The target is a DUF413 domain-containing protein from Agarivorans: MIIDFRFGNKRFYDDKRFKHGFRKSGDFTLLEAELLSLYGETMRAIDAGELLPEGNQEQRFLLVCSQQLEPESKLEKLWMKYKKLAQTRRRFHTLHSRCKSTTDNFENEDETFITEDD

The starting binder is a nanobody: QVQLQESGGGLVQPGGSLRLSCAASGFTVRDNHMSWVRQAPGEGREWVSSIDPGEGTTYYADSVKGRFTIARDNVKNTLYLLMDSLKSDDTAVYYCARIQLLPGGVTASWGQGTQVTVSS

The two are predicted to dock like this:
């Protein structure tokens, strides 16, 4: 499978949410962690609106980030997986443990937004 | 207020041609990333073509390359999709999308779509 997607200009990492790296977090395979490291900065920059996409794979990736398309490619699925996990880890990292059931009852926003994107 | 209005769809025989229009208001087409996306019945959305802001580099999905042409008219503030050599597989609702590249993330606007039906 040919990946026609630009390497990042630096390795991508997220020490705040994955303090032991992607590889050792238990959330990513070895290949997924390597792809995040190699392509993650480009994916982040396109998703953040800082970099224009080049080539067809990056054009499609932009539309996935803007929620116009469902993720289909390996990189598209990987980036969406990373963002979901990063959001979940940030949320749990900042909450007191005893508020889990109460917070879920009043501020449950997780499943609904995934199913109605259009 | 941002608005996108697609038009120009219809029923056409295989091998025929159509021109889709996307009239835009509330923003300048030339200054934005613009795309065509289509959705066939019972399927997910499929990227068709894009045009970059400014100088307007164009991109095409492999399934339409050589048959479709994306273009814009900066005077009328309108995006076009010129479709030639249409096939039954091109039957779908076609959407015009504006992708805004803002600090903090990308966002999208799109219209209600225009139906293209290719049948013998």
């Amino acid at each position: 499978m040919i990946i026609d997607f630009r390497f990042g200009n630096k390795r991508f990492y997220d020490d705040k949410r994955f303090k032991h790296g992607f590889r050792k977090s238990g959330d990513f395979t070895l290949l997924e962690a390597e792809l995040l490291s190699l392509y993650g900065e480009t994916m982040r920059a396109i998703d953040a609106g800082e970099l224009l996409p080049e080539g067809n794979q990056e054009q499609r990736f932009l539309l996935v980030c803007s929620q116009q398309l469902e993720p289909e490619s390996k990189l598209e699925k990987l980036w969406m997986k990373y963002k979901k996990l990063a959001q979940t880890r940030r949320r749990f990292h900042t909450l007191h443990s005893r508020c889990k059931s109460t917070t879920d009852n009043f501020e449950n926003e997780d499943e609904t937004f995934i199913t109605e994107d259009d | 207020q941002v608005q996108l209005q697609e038009s120009g769809g219809g029923l056409v025989q295989p091998g025929g041609s159509l021109r889709l229009s996307c009239a835009a208001s509330g923003f300048t087409v030339r200054d934005n990333h613009m795309s065509w996306v289509r959705q066939a019945p019972g399927e997910g959305r499929e990227w068709v073509s894009s045009i970059d802001p400014g100088e307007g580099t164009t991109y095409y999905a492999d399934s339409v390359k050589g048959r479709f042409t994306i273009a814009r008219d900066n005077v009328k503030n309108t995006l076009y999709l010129l479709m030639d050599s249409l096939k039954s597989d091109d039957t779908a609702v076609y959407y015009c999308a504006r992708i805004q590249l803002l600090p903090g993330g990308v966002t999208a606007s799109w219209g209600q779509g225009t139906q293209v039906t290719v049948s013998s």

The site spans target residues Ile46 to Leu69. It includes helical Asp47 and Ala48, a loop from Gly49 to Gly55, a helix bearing Asn56, Gln59, Leu62, Leu63, Cys65 and Ser66, and Gln68 just beyond. Numbering runs sequentially along each chain rather than following an antibody scheme. All structures and binding effects here, however plausible, are computed rather than measured.

True or false: p.Ser50Pro, p.Tyr59Asn and p.Ile99Leu together would favor binding over the starting design? Binder Ser50 grazes target Gln59, Tyr59 rests on target Gly55 and Gln59, and Ile99 lies against target Leu62, Leu63 and Ser66.

False; predicted binding is far worse. No reliable pose emerges, so contacts cannot explain the loss, and no single substitution can be blamed.

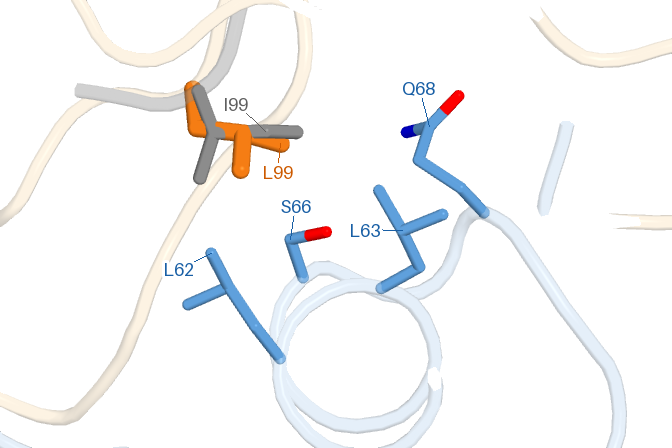
The p.Ile99Leu substitution is overlaid on the earlier pose, with the old side chain gray, the new one orange and target Leu62, Leu63, Ser66 and Gln68 blue. Throughout, dashed lines are the polar contacts of just the one model drawn; only those that persist from model to model count as bonds in the text.

Should I worry that p.His33Asn might wreck binding? This CDR1 histidine hydrogen-bonds to target Gln59 and leans on target Leu62.

Yes, to a degree: binding is predicted to worsen. Asn33 keeps the hydrogen bond but loses the leucine contact, which probably matters, although binder Arg45 gains a bond to the backbone of target Gln68.

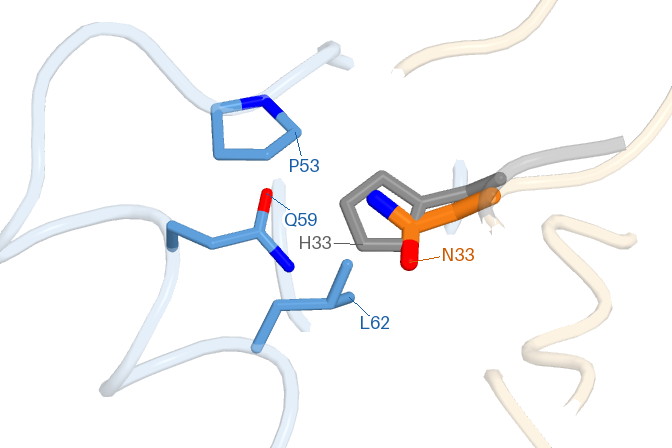
The p.His33Asn substitution is shown with target Pro53, Gln59 and Leu62.

Should I expect a boost from p.His33Arg, which replaces the same histidine beside target Gln59 and Leu62?

No, expect a steep decline. The mutant cannot be placed with confidence; perhaps a long, charged side chain fits poorly where a compact ring sat.

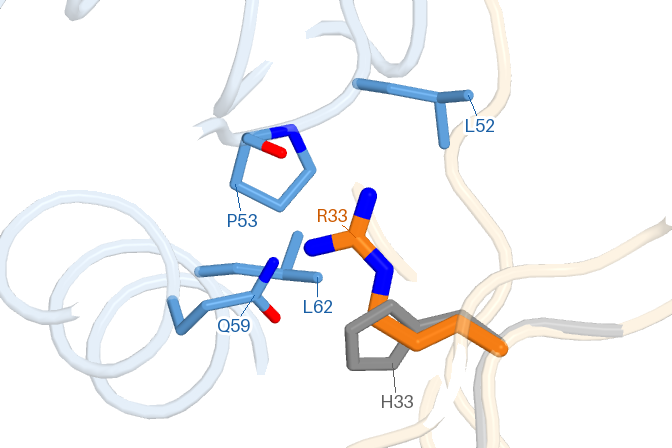
The p.His33Arg substitution is overlaid on the earlier pose near target Leu52, Pro53, Gln59 and Leu62.

Would a p.Gly105Ser mutant lose grip? This CDR3 glycine forms a backbone-to-backbone hydrogen bond with target Ala48.

No, its predicted grip stays about the same. Ser105 keeps the bond, which needs no particular side chain, and binder Gly104 also bonds to that backbone. The starting sequence remains the best design so far.

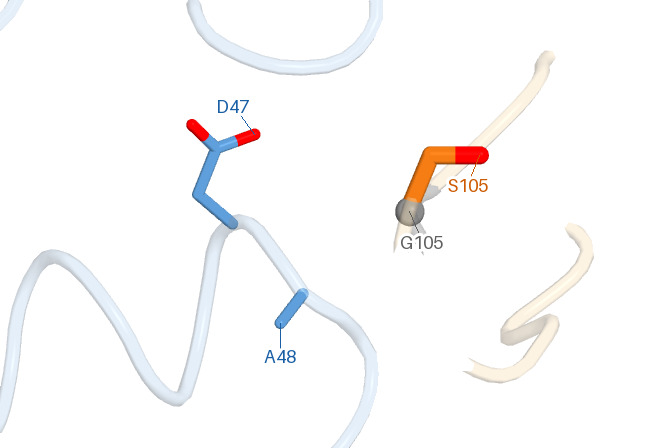
The p.Gly105Ser substitution appears beside target Asp47 and Ala48.

True or false: p.Asp52Asn would favor binding? This CDR2 aspartate only brushes target Pro53 and Gln59.

True, and the predicted gain is large. Asn52 hydrogen-bonds to target Gln59 and the backbone of target Pro53, although binder Leu101 slips off target Leu52. The likely reason is that an amide can donate hydrogen bonds, whereas the similarly sized carboxylate only accepts them. This mutant becomes the best design so far.

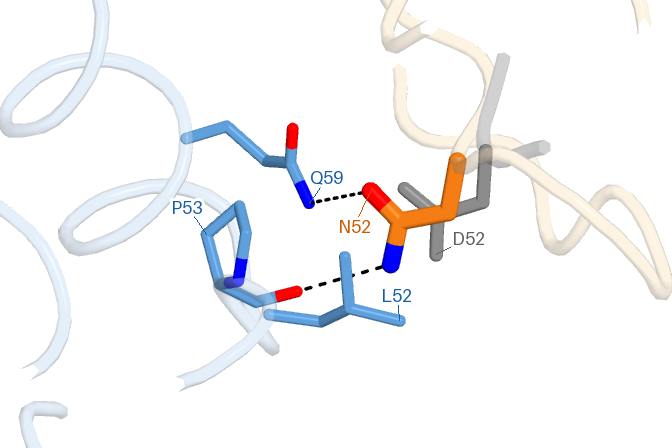
The p.Asp52Asn substitution is shown with target Leu52, Pro53 and Gln59.

Is there cause to fear combining p.Ser50His, p.Asn52Val and p.Gly105Tyr? Binder Asn52 holds the bonds just described, Ser50 skims target Gln59, and Gly105 now only grazes target Asp47 and Ala48.

Yes, binding is predicted to worsen greatly, with no dependable pose. Valine's side chain cannot hydrogen-bond, and the added rings may crowd the interface, but these effects cannot be separated.

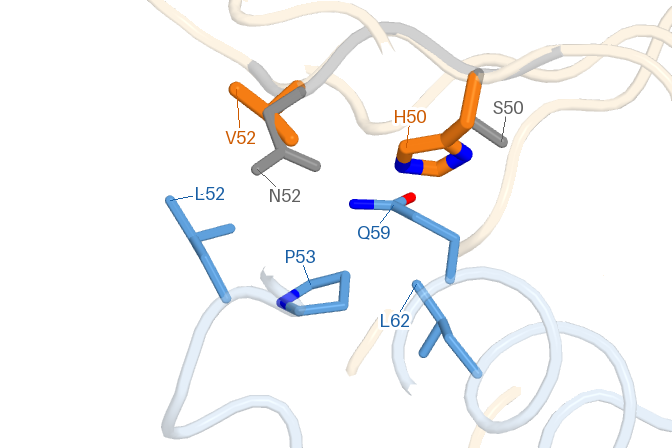
The p.Asn52Val and p.Ser50His substitutions are overlaid on the earlier pose near target Leu52, Pro53, Gln59 and Leu62.

Should I expect p.His33Tyr, p.Ile99Leu and p.Val106Pro to boost binding? Binder His33 and Ile99 sit on the target helix as before; Val106 bonds to target Asp47, backbone to backbone, and touches target Leu62, Cys65 and Ser66.

No, expect little change. Tyr33 keeps histidine's contacts and adds target Pro53, Leu99 covers the same patch, and Pro106 keeps the packing but, lacking a backbone NH, merely rests against target Asp47. Binder Arg45 gains a bond to target Gln68, while Asn52 loses its bond to target Gln59, and binder Ser35 and Leu101 lose some packing. Gains may offset losses, and the mutant is not kept.

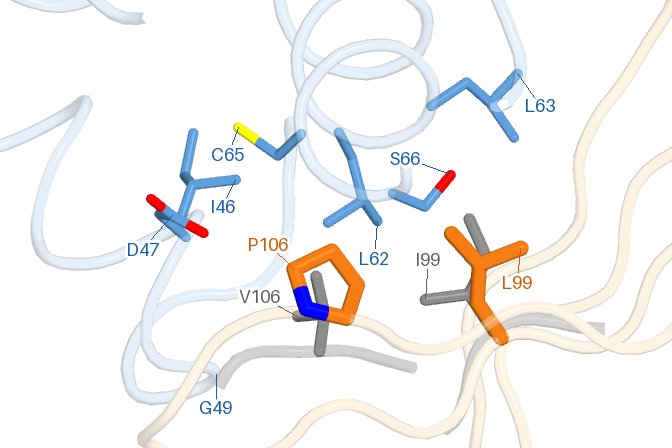
The p.Val106Pro and p.Ile99Leu substitutions appear with target Asp47, Leu62, Leu63, Cys65 and Ser66.

Would a mutant with p.Asn52Thr, p.Ile99Glu and p.Pro103Arg lose grip? Binder Asn52 bonds to target Pro53 and Gln59, Ile99 covers target Leu62, Leu63 and Ser66, and Pro103 hardly reaches target Ala48.

Yes, its modelled grip loosens sharply. Thr52 only grazes target Gln59, Arg103 stays peripheral, and binder Val106 loses its backbone bond. Glu99 hydrogen-bonds to target Ser66 but puts a charge against the leucines. That mismatch and the missing amide are both plausible causes.

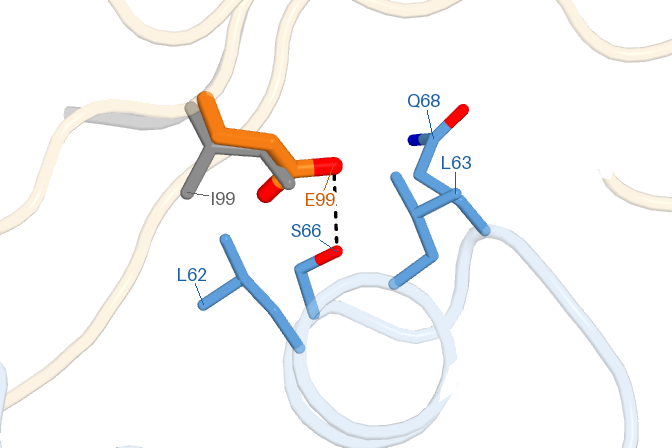
The p.Ile99Glu substitution is shown with target Leu62, Leu63, Ser66 and Gln68.

True or false: p.Ser35Met would favor binding? This small CDR1 residue sits against target Leu63.

False; computed binding is much weaker. Met35 still touches that leucine, but binder Ile99 loses target Ser66, and Val106 loses target Cys65 and its bond to target Asp47. New contacts from binder Arg45, Ser50 and Leu101 do not compensate, suggesting that the extra bulk unseats CDR3.

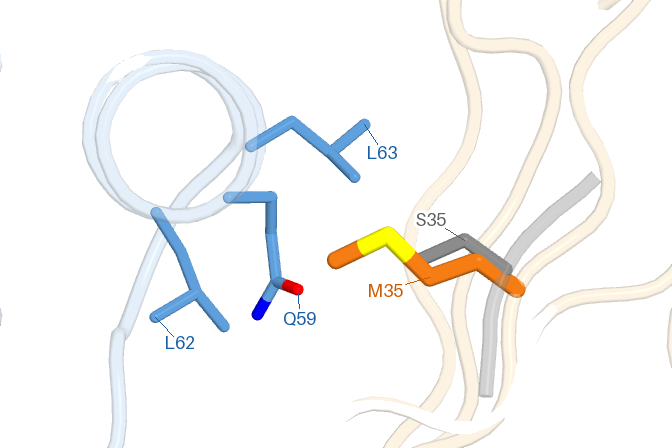
The p.Ser35Met substitution appears beside target Gln59, Leu62 and Leu63.

Should I be uneasy about p.Ser50His, p.Tyr59Met and p.Leu102Ala together? Binder Tyr59 lies across target Glu54, Gly55 and Gln59, while Ser50 skims target Gln59 and Leu102 skims target Ala48 and Gly49.

Yes, predicted binding falls a long way, and the pose is uncertain. Losing the tyrosine ring or crowding position 50 could contribute, though neither is tested alone.

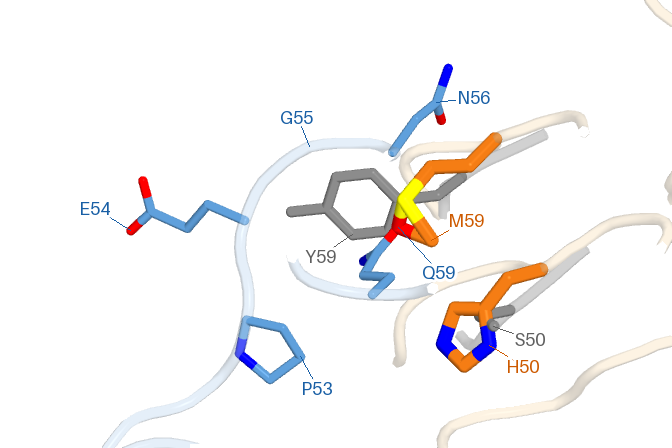
The p.Tyr59Met and p.Ser50His substitutions are shown with target Glu54, Gly55, Asn56 and Gln59.

Should I expect a boost from p.Leu101Phe, p.Gly105Ser and p.Thr107Pro? In CDR3, Leu101 touches target Gly49 and Leu62, Gly105 brushes target Asp47 and Ala48, and Thr107 makes no lasting target contact.

Yes, a boost is predicted, making this the best design so far. Phe101 keeps leucine's contacts and adds target Leu52 and Pro53. The backbones of binder Gly104 and Ser105 bond to that of target Ala48, and Ser50 bonds to target Gln59, while binder Ser35 loses its packing and Val106 its backbone bond. The ring may fill the hydrophobic patch better, and Pro107, still without steady contact, may stiffen the loop, but the credit belongs to the set.

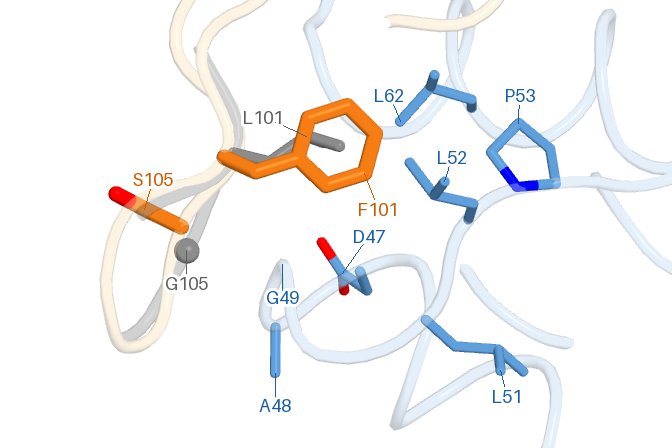
The p.Leu101Phe and p.Gly105Ser substitutions appear with target Ala48, Gly49, Leu52, Pro53 and Leu62.

Would p.Asn52Trp loosen the binder's grip? It replaces the amide bonded to target Gln59 and the backbone of target Pro53.

Yes, the predicted grip is far looser. No convincing pose is found; tryptophan is probably too large to reproduce asparagine's bonding geometry.

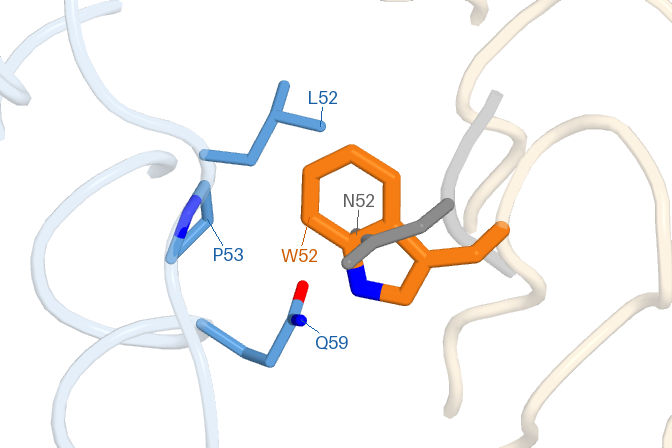
The p.Asn52Trp substitution is shown with target Leu52, Pro53 and Gln59.

True or false: p.Tyr59Asn, p.Ile99Gln and p.Val106Trp would favor binding? Binder Tyr59 covers target Glu54, Gly55 and Gln59; Ile99 covers target Leu62, Leu63 and Ser66; and Val106 meets target Asp47, Leu62, Cys65 and Ser66.

False; they are predicted to disfavor it strongly, leaving no trustworthy pose. Polar replacements for packing residues and excess bulk at position 106 might each do harm.

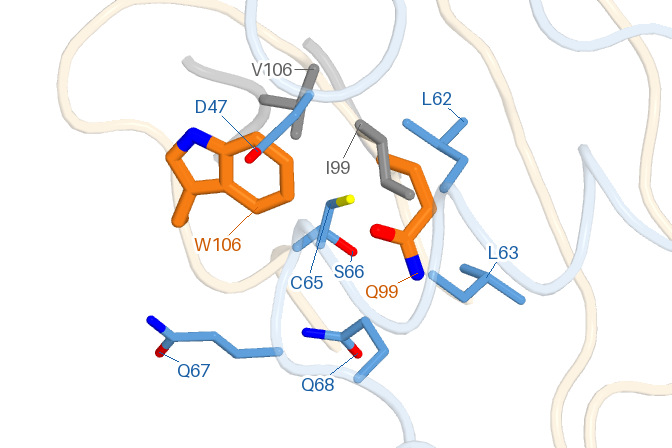
The p.Val106Trp and p.Ile99Gln substitutions are overlaid on the earlier pose near target Asp47, Leu62, Leu63, Cys65 and Ser66.

Should I worry about p.Asn52Ser, which puts another small polar residue in place of the one bonded to target Pro53 and Gln59?

Yes, binding is predicted to suffer badly. The mutant has no well-defined pose. Serine may be too short to bridge those partners, so polarity alone seems insufficient.

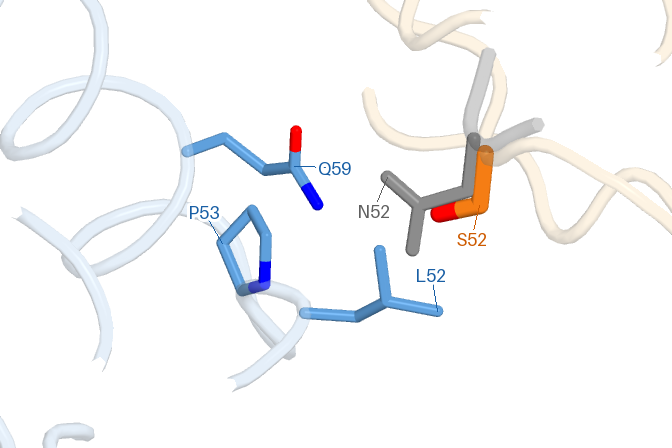
The p.Asn52Ser substitution appears beside target Leu52, Pro53 and Gln59.

Should I expect p.His33Leu, p.Asn52Leu and p.Tyr59Ser to boost binding? All the replaced residues touch target Gln59, His33 and Asn52 through hydrogen bonds and Tyr59 through packing.

No, expect a large decline. Both leucines meet target Pro53, and Leu33 retains target Leu62, but their side chains cannot hydrogen-bond. Ser59 bonds to target Gln59, while target Ser66 gains a bond from the backbone of binder Val106 and loses binder Ile99. The new contacts apparently cannot replace the original polar network.

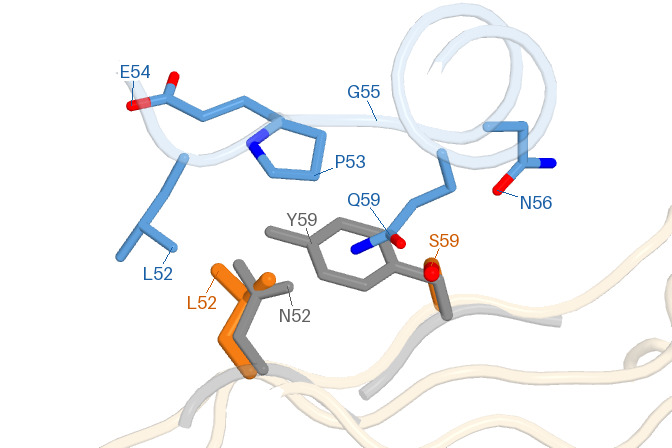
The p.Tyr59Ser and p.Asn52Leu substitutions are shown with target Pro53, Glu54, Gly55 and Gln59.

Would a p.Phe101Trp mutant lose grip? The binder's phenylalanine nestles against target Gly49, Leu52, Pro53 and Leu62.

Yes, its computed grip loosens. Trp101 keeps those contacts and adds target Leu51, and binder Ser35 regains target Leu63. However, Ser105 loses its bond to target Ala48, and Val106 leaves target Cys65 and Ser66. The larger ring probably displaces the rest of CDR3.

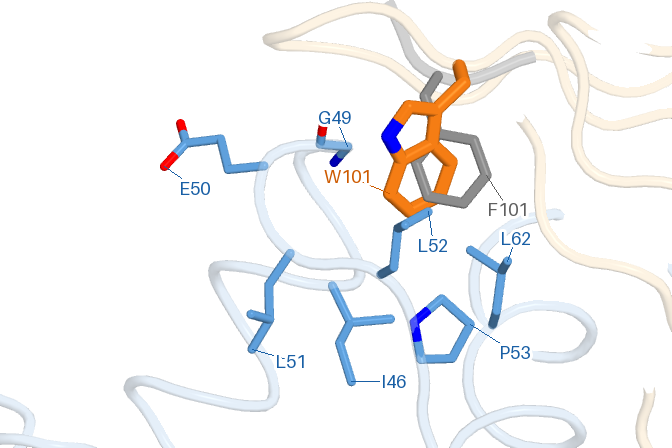
The p.Phe101Trp substitution appears with target Gly49, Leu51, Leu52, Pro53 and Leu62.

True or false: p.Pro103Ser would favor binding? This CDR3 proline has only glancing contact with target Ala48.

False; predicted binding is essentially unaffected, and the substitution is not kept. Binder Ser35 regains target Leu63, but Ser103 is as peripheral as proline, which likely explains the tolerance.

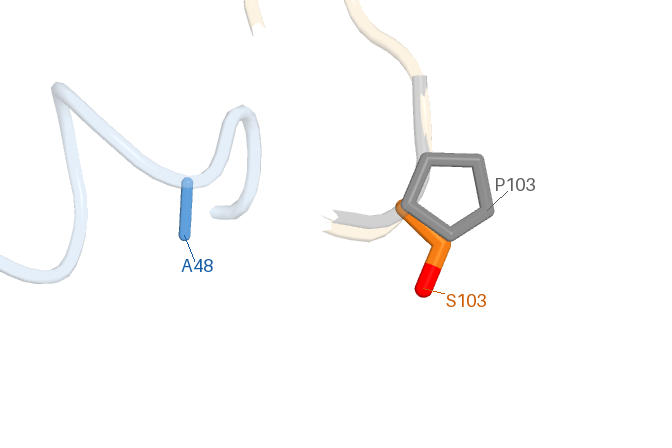
The p.Pro103Ser substitution is shown beside target Ala48.

The best design overall carries p.Asp52Asn, p.Leu101Phe, p.Gly105Ser and p.Thr107Pro, has a confidently modelled interface, and is predicted to bind far better than the start: QVQLQESGGGLVQPGGSLRLSCAASGFTVRDNHMSWVRQAPGEGREWVSSINPGEGTTYYADSVKGRFTIARDNVKNTLYLLMDSLKSDDTAVYYCARIQFLPGSVPASWGQGTQVTVSS

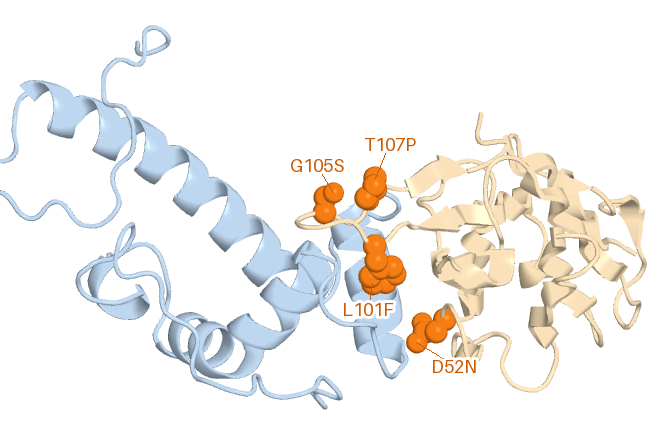
The final complex shows the target in pale blue, the binder in pale orange and the substituted side chains as orange spheres.

Around target Gln59, the predictions favor a precise polar fit. Binder Asn52 is central, bridging that glutamine and the backbone of target Pro53. Binder position 33 suits a ring that can hydrogen-bond: histidine, or possibly tyrosine. Binder Ser50, Tyr59 and framework Trp47 complete this region, with the Tyr60 backbone bonding to target Asn56.

Around target Leu62, they favor hydrophobic side chains of moderate size: binder Ile99, Phe101 and Val106, with Leu99 and Pro106 tolerated in one combination. The backbone at binder positions 104 and 105 holds target Ala48, while binder Ala108 and Trp110 rest on target Gln68.

The predictions argue against replacing binder Asn52, and against asparagine or arginine at 33, methionine at 35 and tryptophan at 101. Polar residues at 99, histidine or proline at 50 and loss of Tyr59 also look unfavorable, though that evidence comes only from combined substitutions.